Reshaping a minibinder against a Methanolacinia TPR protein

The target is a TPR repeat-containing protein from Methanolacinia, possibly a single domain of it.

Target sequence: MKVGVRYWYNKGIALLEAELPEKAVECLDRALQEDPENDTIIFKKGIALFYSERLEEAAGIFDEALRKNPENYSALNNKGMILLRLNRIDEAENCFRSAKEISRKSGCVDLNFSLIKKIHIGER

Starting binder: MIKTLRIIVEFLLETDWRKVLAQIRNYLRIIYDYAEKVVQETGNEEIEEARQELKDLIRNKDLSDYEIKEKLKDIAKKLLKAIKKYEAEESQ

In silico complex, binder last:
Amino acid sequence: MKVGVRYWYNKGIALLEAELPEKAVECLDRALQEDPENDTIIFKKGIALFYSERLEEAAGIFDEALRKNPENYSALNNKGMILLRLNRIDEAENCFRSAKEISRKSGCVDLNFSLIKKIHIGER
Amino acid sequence: MIKTLRIIVEFLLETDWRKVLAQIRNYLRIIYDYAEKVVQETGNEEIEEARQELKDLIRNKDLSDYEIKEKLKDIAKKLLKAIKKYEAEESQ
């Protein structure tokens, strides 16, 4: 990672940790101007977009991450949360099920899958 | 939407808080989104009051995840009572 790219990336991460996701997106975009195919930076932008309430843009980034690595359970869990917020229950369930099959240690994934199943059954 | 919101709220209140804490800000937003839809469908004033409390909680950037969790638990209890009251009145 080039020094300038690392500077903007690190600043973006610090802004995410400070609960300033909109500014984090700006910094991560600056890093991407110089290293546009860096998957680490792209994924962090997806997270920053999610916390900035830019859900459809975040979903697009997580979809691309899944195309490159279908076993990225973090991308599956994040996409599932977006879909749940949009009331797309069947799609959210598929995401959480896939994430659960990949990572049995993630309590967050187990919890989300349990919830989505209750919603799906209760809405029948 | 009111059945779905009730399921989410009941689930949150019955679940191990340590697992919820890691995603507390996500659950806060989920409950807010569903509460908003329920208010749009029903016009219920008590559910709208809870929705406003959720909105205020989302906007408060000074709270830790633990503080958000405690406040969300209190709002969720209030919301569940309002939902059950509304459902009982609709069955009469």

All structures and binding outcomes here are computed predictions, not lab measurements.

1. Does swapping the binder's phenylalanine 11 to methionine, glutamate 14 to phenylalanine and arginine 29 to methionine push affinity up or down? Prediction: far down, so the starting sequence remains the working design. The variant cannot be placed reliably on the target. Originally, Phe11 lies against the target's Leu111, Ser114, Leu115 and Lys118, Glu14 grazes that lysine, and Arg29 forms a salt bridge with the target's Glu53. Losing a broad ring from a greasy patch could be costly, but no swap is tested alone.

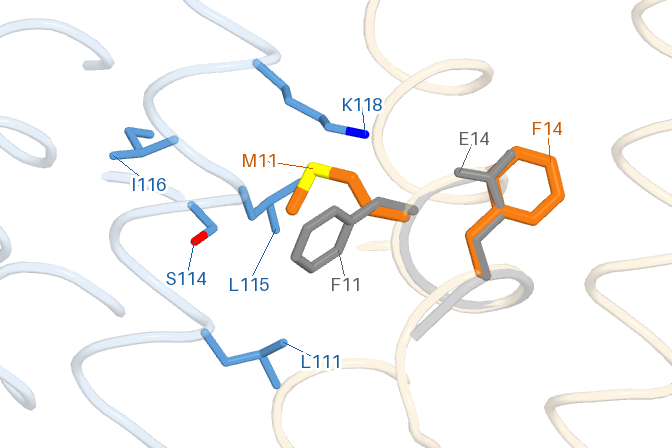
Phenylalanine 11 to methionine and glutamate 14 to phenylalanine, overlaid on the earlier pose near target Leu111, Leu115 and Lys118, with old side chains gray, new ones orange and target residues blue. Dashes in these pictures mark polar contacts in a single prediction; the description keeps to bonds found in a majority of the models.

2. What would you expect from lysine 19 to phenylalanine, arginine 29 to phenylalanine and tyrosine 32 to arginine? Prediction: better binding, and this becomes the working design. Arg29 paired with the target's Glu53 but sat near its like-charged Arg85. Phe29 rests against both, plus the target's Phe50 and Tyr51. Arg32 takes over the salt bridge, and the nearby like charge, where tyrosine made no lasting contact. Position 19 only brushes the target's Leu111 either way. The gain plausibly comes from adding an aromatic contact while keeping the charge pair.

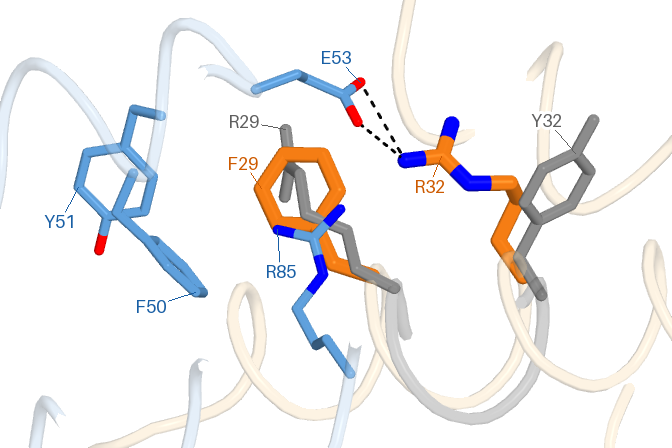
Arginine 29 to phenylalanine and tyrosine 32 to arginine, with target Phe50, Tyr51, Glu53 and Arg85.

3. If we introduce phenylalanine 11 to isoleucine, tyrosine 27 to isoleucine and isoleucine 30 to alanine, does binding go down? Prediction: yes, steeply, and the swaps are dropped. No dependable bound structure emerges. Phe11 and Tyr27 both covered the target's Leu111 and Leu115, with Tyr27 also hydrogen bonding to its Asn112, while Ile30 met its Met81, Leu84 and Arg85. The replacements are all nonpolar but smaller, suggesting that greasiness is not enough without reach and shape.

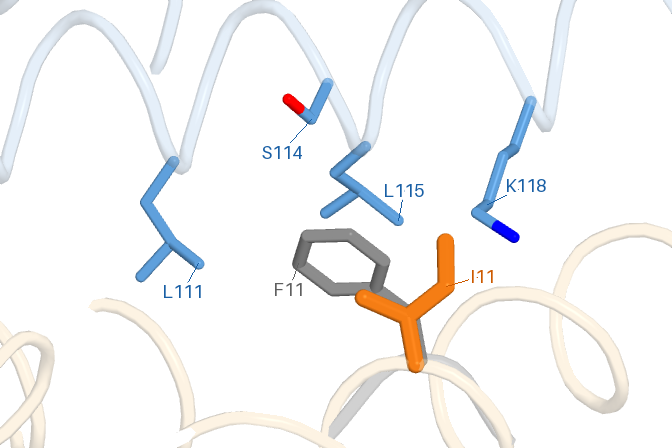
Phenylalanine 11 to isoleucine, overlaid on the earlier pose beside target Leu111, Ser114, Leu115 and Lys118.

4. How do methionine 1 to arginine, lysine 3 to arginine and alanine 22 to leucine alter the interaction? Prediction: it is essentially unaltered, and the working design stays. Arg1 touches the target's Asn87 as methionine did, and Arg3 keeps lysine's hydrogen bond to the backbone of target Gly122. Leu22 makes fuller contact with the target's Cys108, while the binder's Lys37 loses a hydrogen bond to the backbone of target Arg85. These small shifts may cancel, or simply matter little.

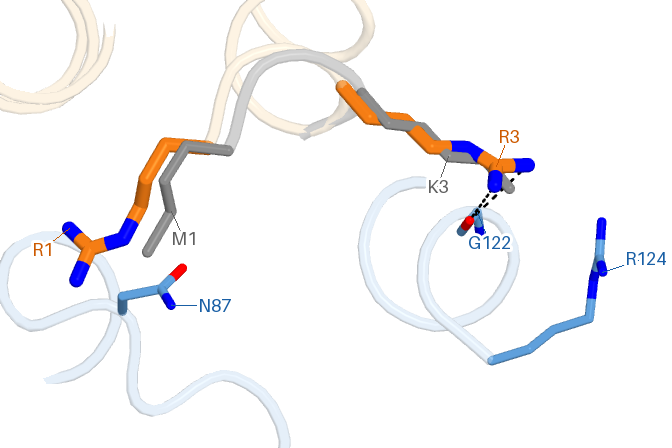
Lysine 3 to arginine and methionine 1 to arginine, with target Asn87, Gly122 and Arg124.

5. Is the phenylalanine 29 to glutamine variant worse at binding than the working design? Prediction: yes, worse, so Phe29 stays. Glutamine touches and hydrogen bonds to the target's Arg85 but gives up the ring's contacts with its Phe50, Tyr51 and Glu53. This lone swap suggests that covering the aromatic patch is worth more than the added hydrogen bond.

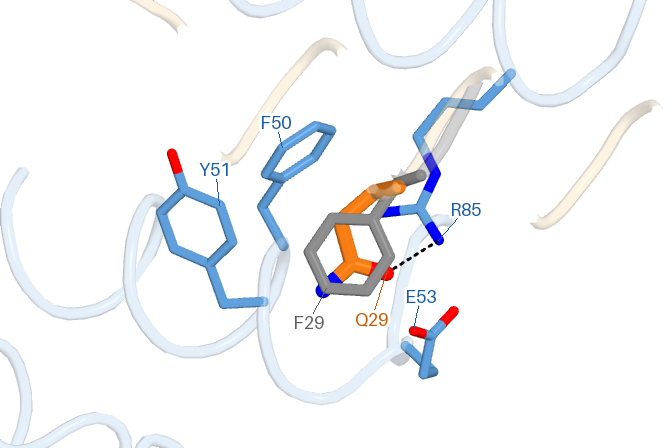
Phenylalanine 29 to glutamine, with target Phe50, Tyr51, Glu53 and Arg85.

6. Which way does isoleucine 30 to asparagine move affinity? Prediction: sharply down, and Ile30 is kept. This swap alone leaves the model without a trustworthy complex. Isoleucine nestles against the target's Met81, Leu84 and Arg85. Asparagine's amide would probably have to shed water there without finding good hydrogen bond partners in return.

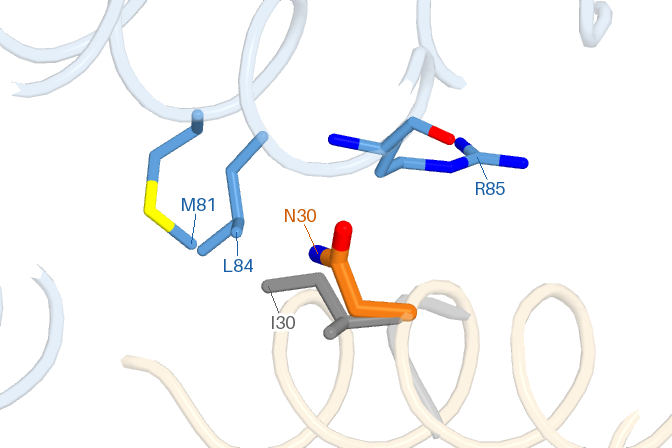
Isoleucine 30 to asparagine, overlaid on the earlier pose beside target Met81, Leu84 and Arg85.

7. What outcome would you anticipate from methionine 1 to alanine, isoleucine 30 to leucine and arginine 32 to lysine? Prediction: essentially no change, and none is adopted. Ala1 lets go of the target's Asn87. Leu30 loses the target's Met81 but still meets its Leu84 and Arg85, and Lys32 preserves the salt bridge to its Glu53. Positions 30 and 32 seem to accept substitutes of similar size and chemistry.

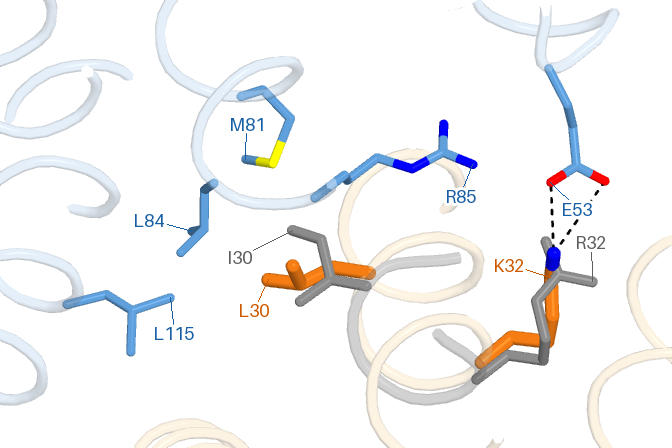
Isoleucine 30 to leucine and arginine 32 to lysine, with target Glu53, Met81, Leu84 and Arg85.

8. With lysine 37 to arginine and lysine 55 to glutamine, does binding drop? Prediction: no, it rises, and both swaps join the working design. Arg37 hydrogen bonds to the backbone of the target's Arg85 just as lysine did, and position 55 stays off the interface. Arginine may offer better bonding geometry, but the contacts do not explain the gain or say which swap supplies it.

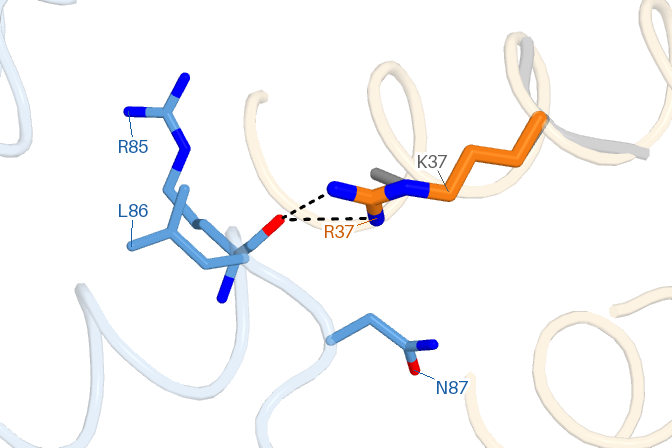
Lysine 37 to arginine, with target Arg85, Leu86 and Asn87.

9. What do isoleucine 8 to tyrosine, isoleucine 30 to tryptophan and aspartate 33 to tyrosine do to the interaction? Prediction: they greatly weaken it and are discarded. The binder docks differently. Tyr8 leaves the target's Ile119 for its Asn77, Met81 and Phe96. Trp30 leaves the target's Leu84 for a patch including Ile47, Phe50 and Ile82. Tyr33 reaches the target's Phe50 and Tyr51, with a hydrogen bond replacing the salt bridge to its Arg85. The bulky rings probably do not fit the original arrangement, and their new contacts fail to compensate.

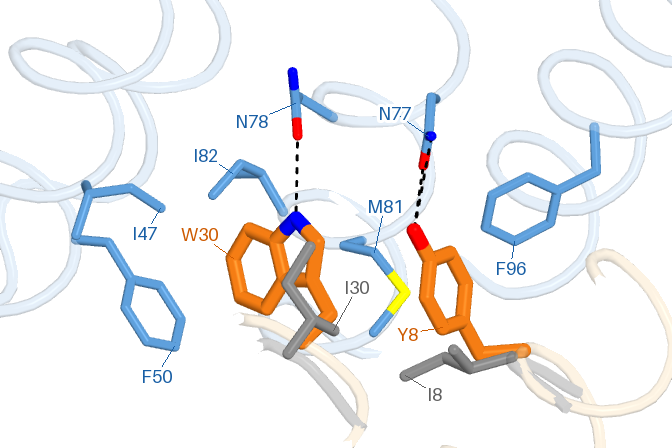
Isoleucine 30 to tryptophan and isoleucine 8 to tyrosine, with the binders superimposed near target Phe50, Asn77, Met81 and Phe96.

10. Does a variant with lysine 3 to tyrosine, phenylalanine 11 to glutamine and arginine 25 to glutamate bind worse than the working design? Prediction: yes, far worse, and it is set aside. Its placement is too uncertain to read new contacts. The swaps remove the lysine bonded to the target's Gly122, the ring on its Leu111 and Leu115, and the positive partner of its Glu19. Glu25 might even repel that glutamate. Any of these could contribute.

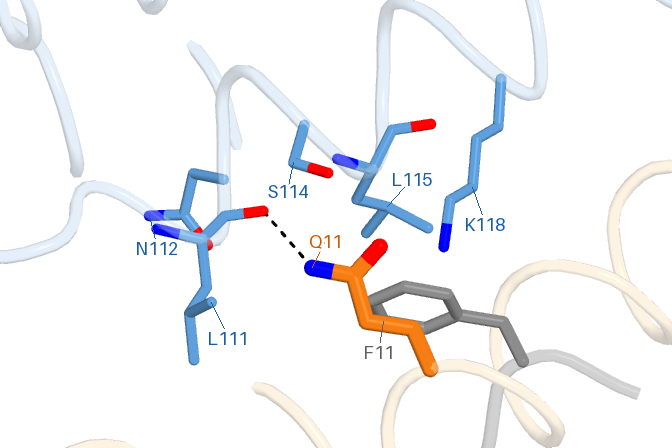
Phenylalanine 11 to glutamine, with target Leu111, Ser114, Leu115 and Lys118.

11. Would alanine 22 to leucine, asparagine 26 to threonine and aspartate 33 to glutamine raise or lower affinity? Prediction: lower it, so the working design stands. Leu22 again leans on the target's Cys108, and Thr26 keeps asparagine's contacts with its Phe50, Tyr51 and Met81. The clearest loss is at position 33, where the salt bridge to the target's Arg85 becomes a neutral hydrogen bond. That may outweigh escaping the like charge of the target's Glu53, though the swap is not isolated.

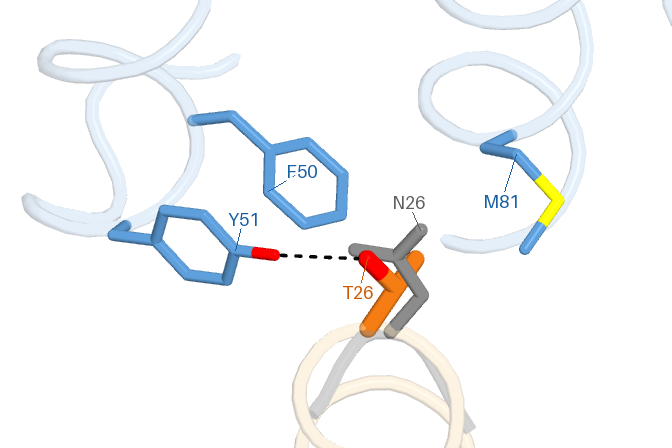
Asparagine 26 to threonine, with target Phe50, Tyr51 and Met81.

12. If you tried glutamine 23 to tyrosine, what would happen to binding? Prediction: a decline, so Gln23 stays. Glutamine hydrogen bonds to the target's Asn112 and the backbone of its Cys108. Tyrosine still touches Cys108 but makes neither bond, suggesting that a slim, flexible amide suits this spot better than a stiff ring.

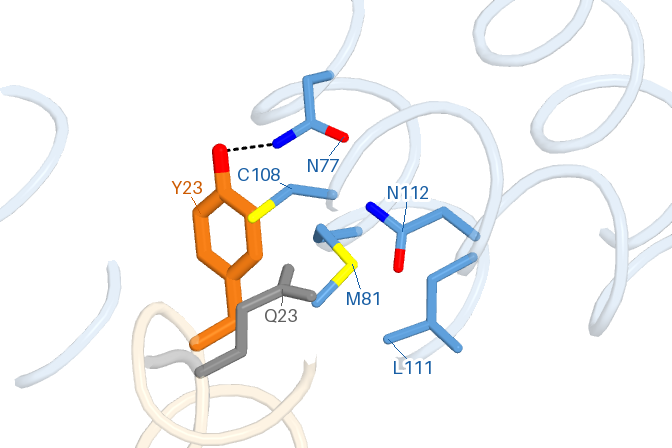
Glutamine 23 to tyrosine, with target Cys108, Leu111 and Asn112.

13. Does tyrosine 34 to arginine make binding fall? Prediction: yes, a long way, and Tyr34 is retained. Arginine keeps the hydrogen bonds to the target's Asn87 and Leu84 backbone, but loses the ring's snug contact with Leu84. Elsewhere, the binder's Asn26 loses its bond to the target's Tyr51, and Met1 leaves Asn87. Hydrogen bonds alone apparently cannot replace what tyrosine provides.

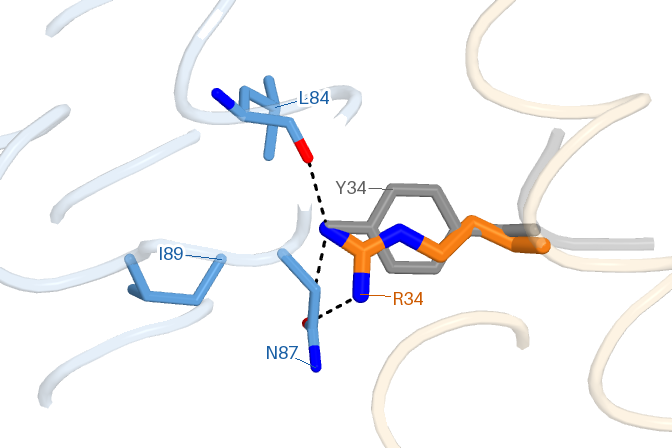
Tyrosine 34 to arginine, with target Leu84, Asn87 and Ile89.

14. How does phenylalanine 19 to histidine affect the interaction? Prediction: it stays about the same, and Phe19 remains. This binder loop residue goes from touching the target's Gly107 to skimming its Leu111. It seems peripheral enough to accept a more polar ring, which also hints that Phe19 was not the main source of the gain in step 2.

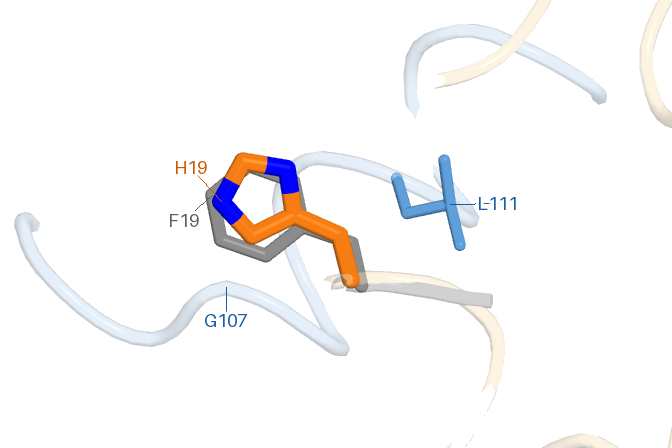
Phenylalanine 19 to histidine, with target Gly107 and Leu111.

15. Do lysine 3 to alanine, phenylalanine 29 to histidine and tyrosine 34 to tryptophan leave a weaker binder than the working design? Prediction: yes, much weaker, and none is kept. The binder shifts on the target. Ala3 loses the target's Gly122, and His29 no longer engages its Tyr51, Glu53 or Arg85. Trp34 touches the target's Leu84 but lacks tyrosine's hydrogen bonds. Alongside step 13, this suggests position 34 needs both ring and hydroxyl, although the other swaps share suspicion.

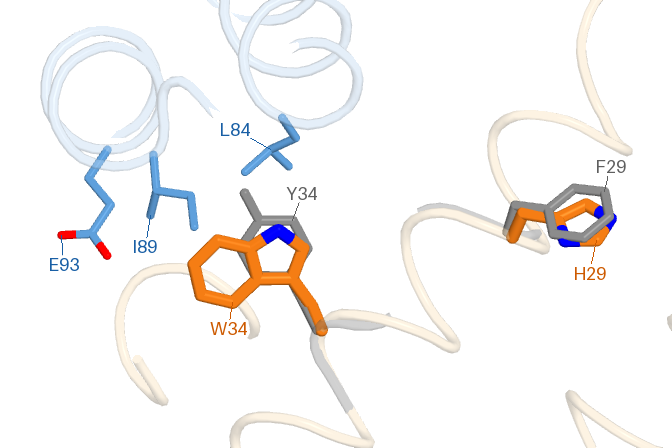
Tyrosine 34 to tryptophan and phenylalanine 29 to histidine, with the binders superimposed near target Leu84, Ile89 and Glu93.

16. Does affinity go up or down with asparagine 26 to valine, aspartate 33 to tyrosine and arginine 37 to leucine? Prediction: down by a wide margin, so the swaps are left behind. Val26 keeps the target's Met81 but loses its Phe50 and the hydrogen bond to its Tyr51. Tyr33 touches and hydrogen bonds to the target's Arg85 without pairing charges, and Leu37 cannot bond to that residue's backbone. Together, the greasier side chains seem to strip away useful polar links.

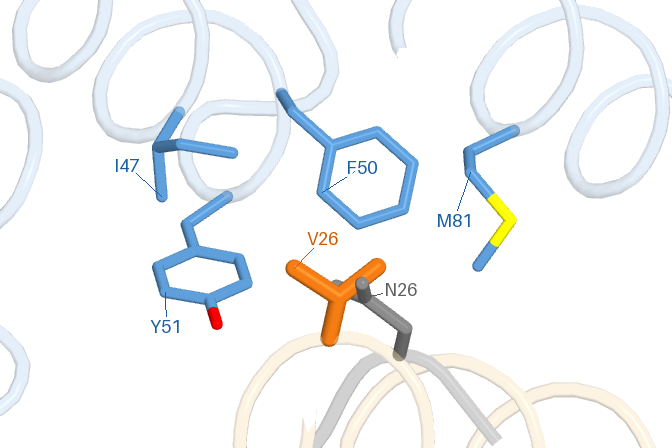
Asparagine 26 to valine, with target Ile47, Phe50, Tyr51 and Met81.

17. What would you anticipate from valine 9 to alanine? Prediction: improved binding, and Ala9 enters the working design. Neither side chain makes lasting contact with the target, so the effect looks indirect. The binder's Trp17 and Val20 now reach the target's Leu111, and Val20 also meets its Gly107. Meanwhile, binder Gln23 loses its bond to target Asn112, and binder Ile30 leaves target Met81. Alanine favors helices more than valine does and takes less room, which may let the first helix and following loop settle differently.

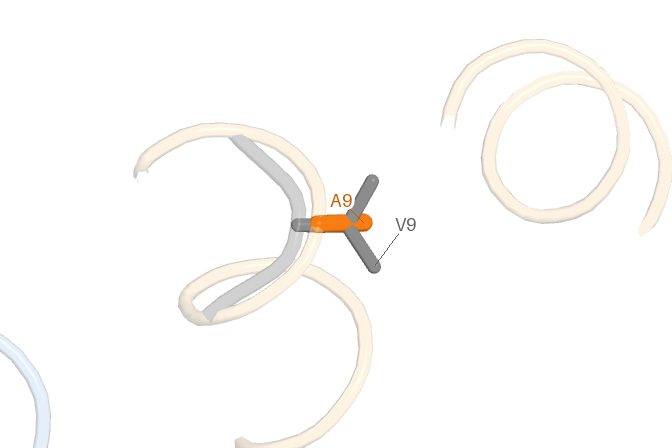
Valine 9 to alanine, with no target residue near enough to draw.

18. If we introduce tyrosine 27 to tryptophan and tyrosine 34 to arginine, does binding go down? Prediction: yes, heavily, and both tyrosines stay. Trp27 still covers the target's Leu111 and Leu115 but loses the hydrogen bond to its Asn112. Arg34 again keeps its hydrogen bonds while losing close contact with the target's Leu84. In the binder's loop, Phe19 gains contacts as Trp17 and Val20 lose theirs. Arg34 alone was very damaging in step 13, so tryptophan's share is unclear.

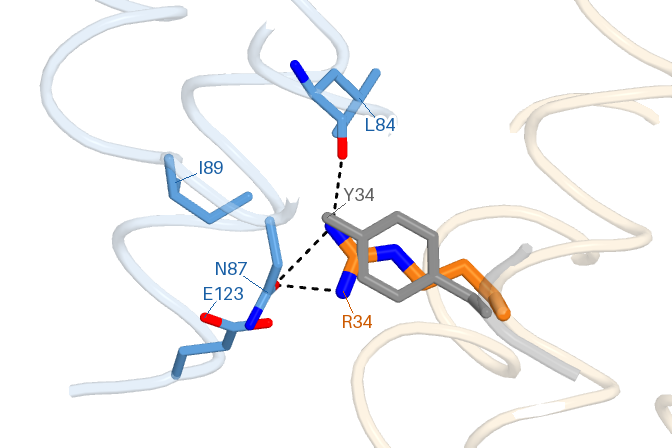
Tyrosine 34 to arginine, with target Leu84, Asn87, Ile89 and Glu123.

The best design overall comes from step 17. It carries valine 9 to alanine, lysine 19 to phenylalanine, arginine 29 to phenylalanine, tyrosine 32 to arginine, lysine 37 to arginine and lysine 55 to glutamine. It is predicted to bind far better than the starting binder, with a confidently modelled interface.

Final binder: MIKTLRIIAEFLLETDWRFVLAQIRNYLFIIRDYAERVVQETGNEEIEEARQELQDLIRNKDLSDYEIKEKLKDIAKKLLKAIKKYEAEESQ

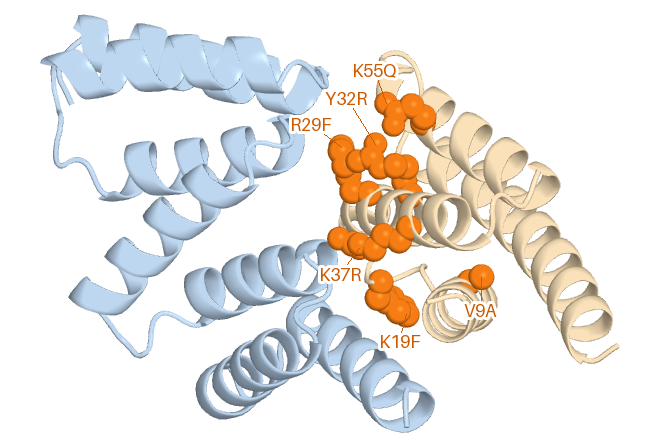
The whole final complex, with the target pale blue, the binder pale orange and side chains that differ from the start as orange spheres.

So what does this target want? Single swaps give the firmest evidence. The predictions favor a medium-sized nonpolar side chain at binder position 30, isoleucine or leucine, against the target's Leu84. They favor tyrosine at 34, to cover that same leucine while hydrogen bonding to its backbone and to target Asn87. Phenylalanine suits 29, beside target Tyr51 and Arg85, and glutamine suits 23, beside target Cys108. Away from the interface, alanine is preferred to valine at 9.

Grouped swaps suggest keeping the binder's Phe11 and Tyr27 over the target's Leu111 and Leu115. They also favor matching polar partners: binder Arg25 with target Glu19, Asp33 with target Arg85, Arg37 with that arginine's backbone, a positive residue at 32 with target Glu53, and a small hydrogen bonding residue at 26 with target Tyr51. Binder positions 1, 19 and 22 look more forgiving.

The predictions argue against a polar residue at 30, shrinking the rings at 11 and 27, crowding positions 8, 30 and 33 with aromatics, and trading a well-seated ring for hydrogen bonds alone.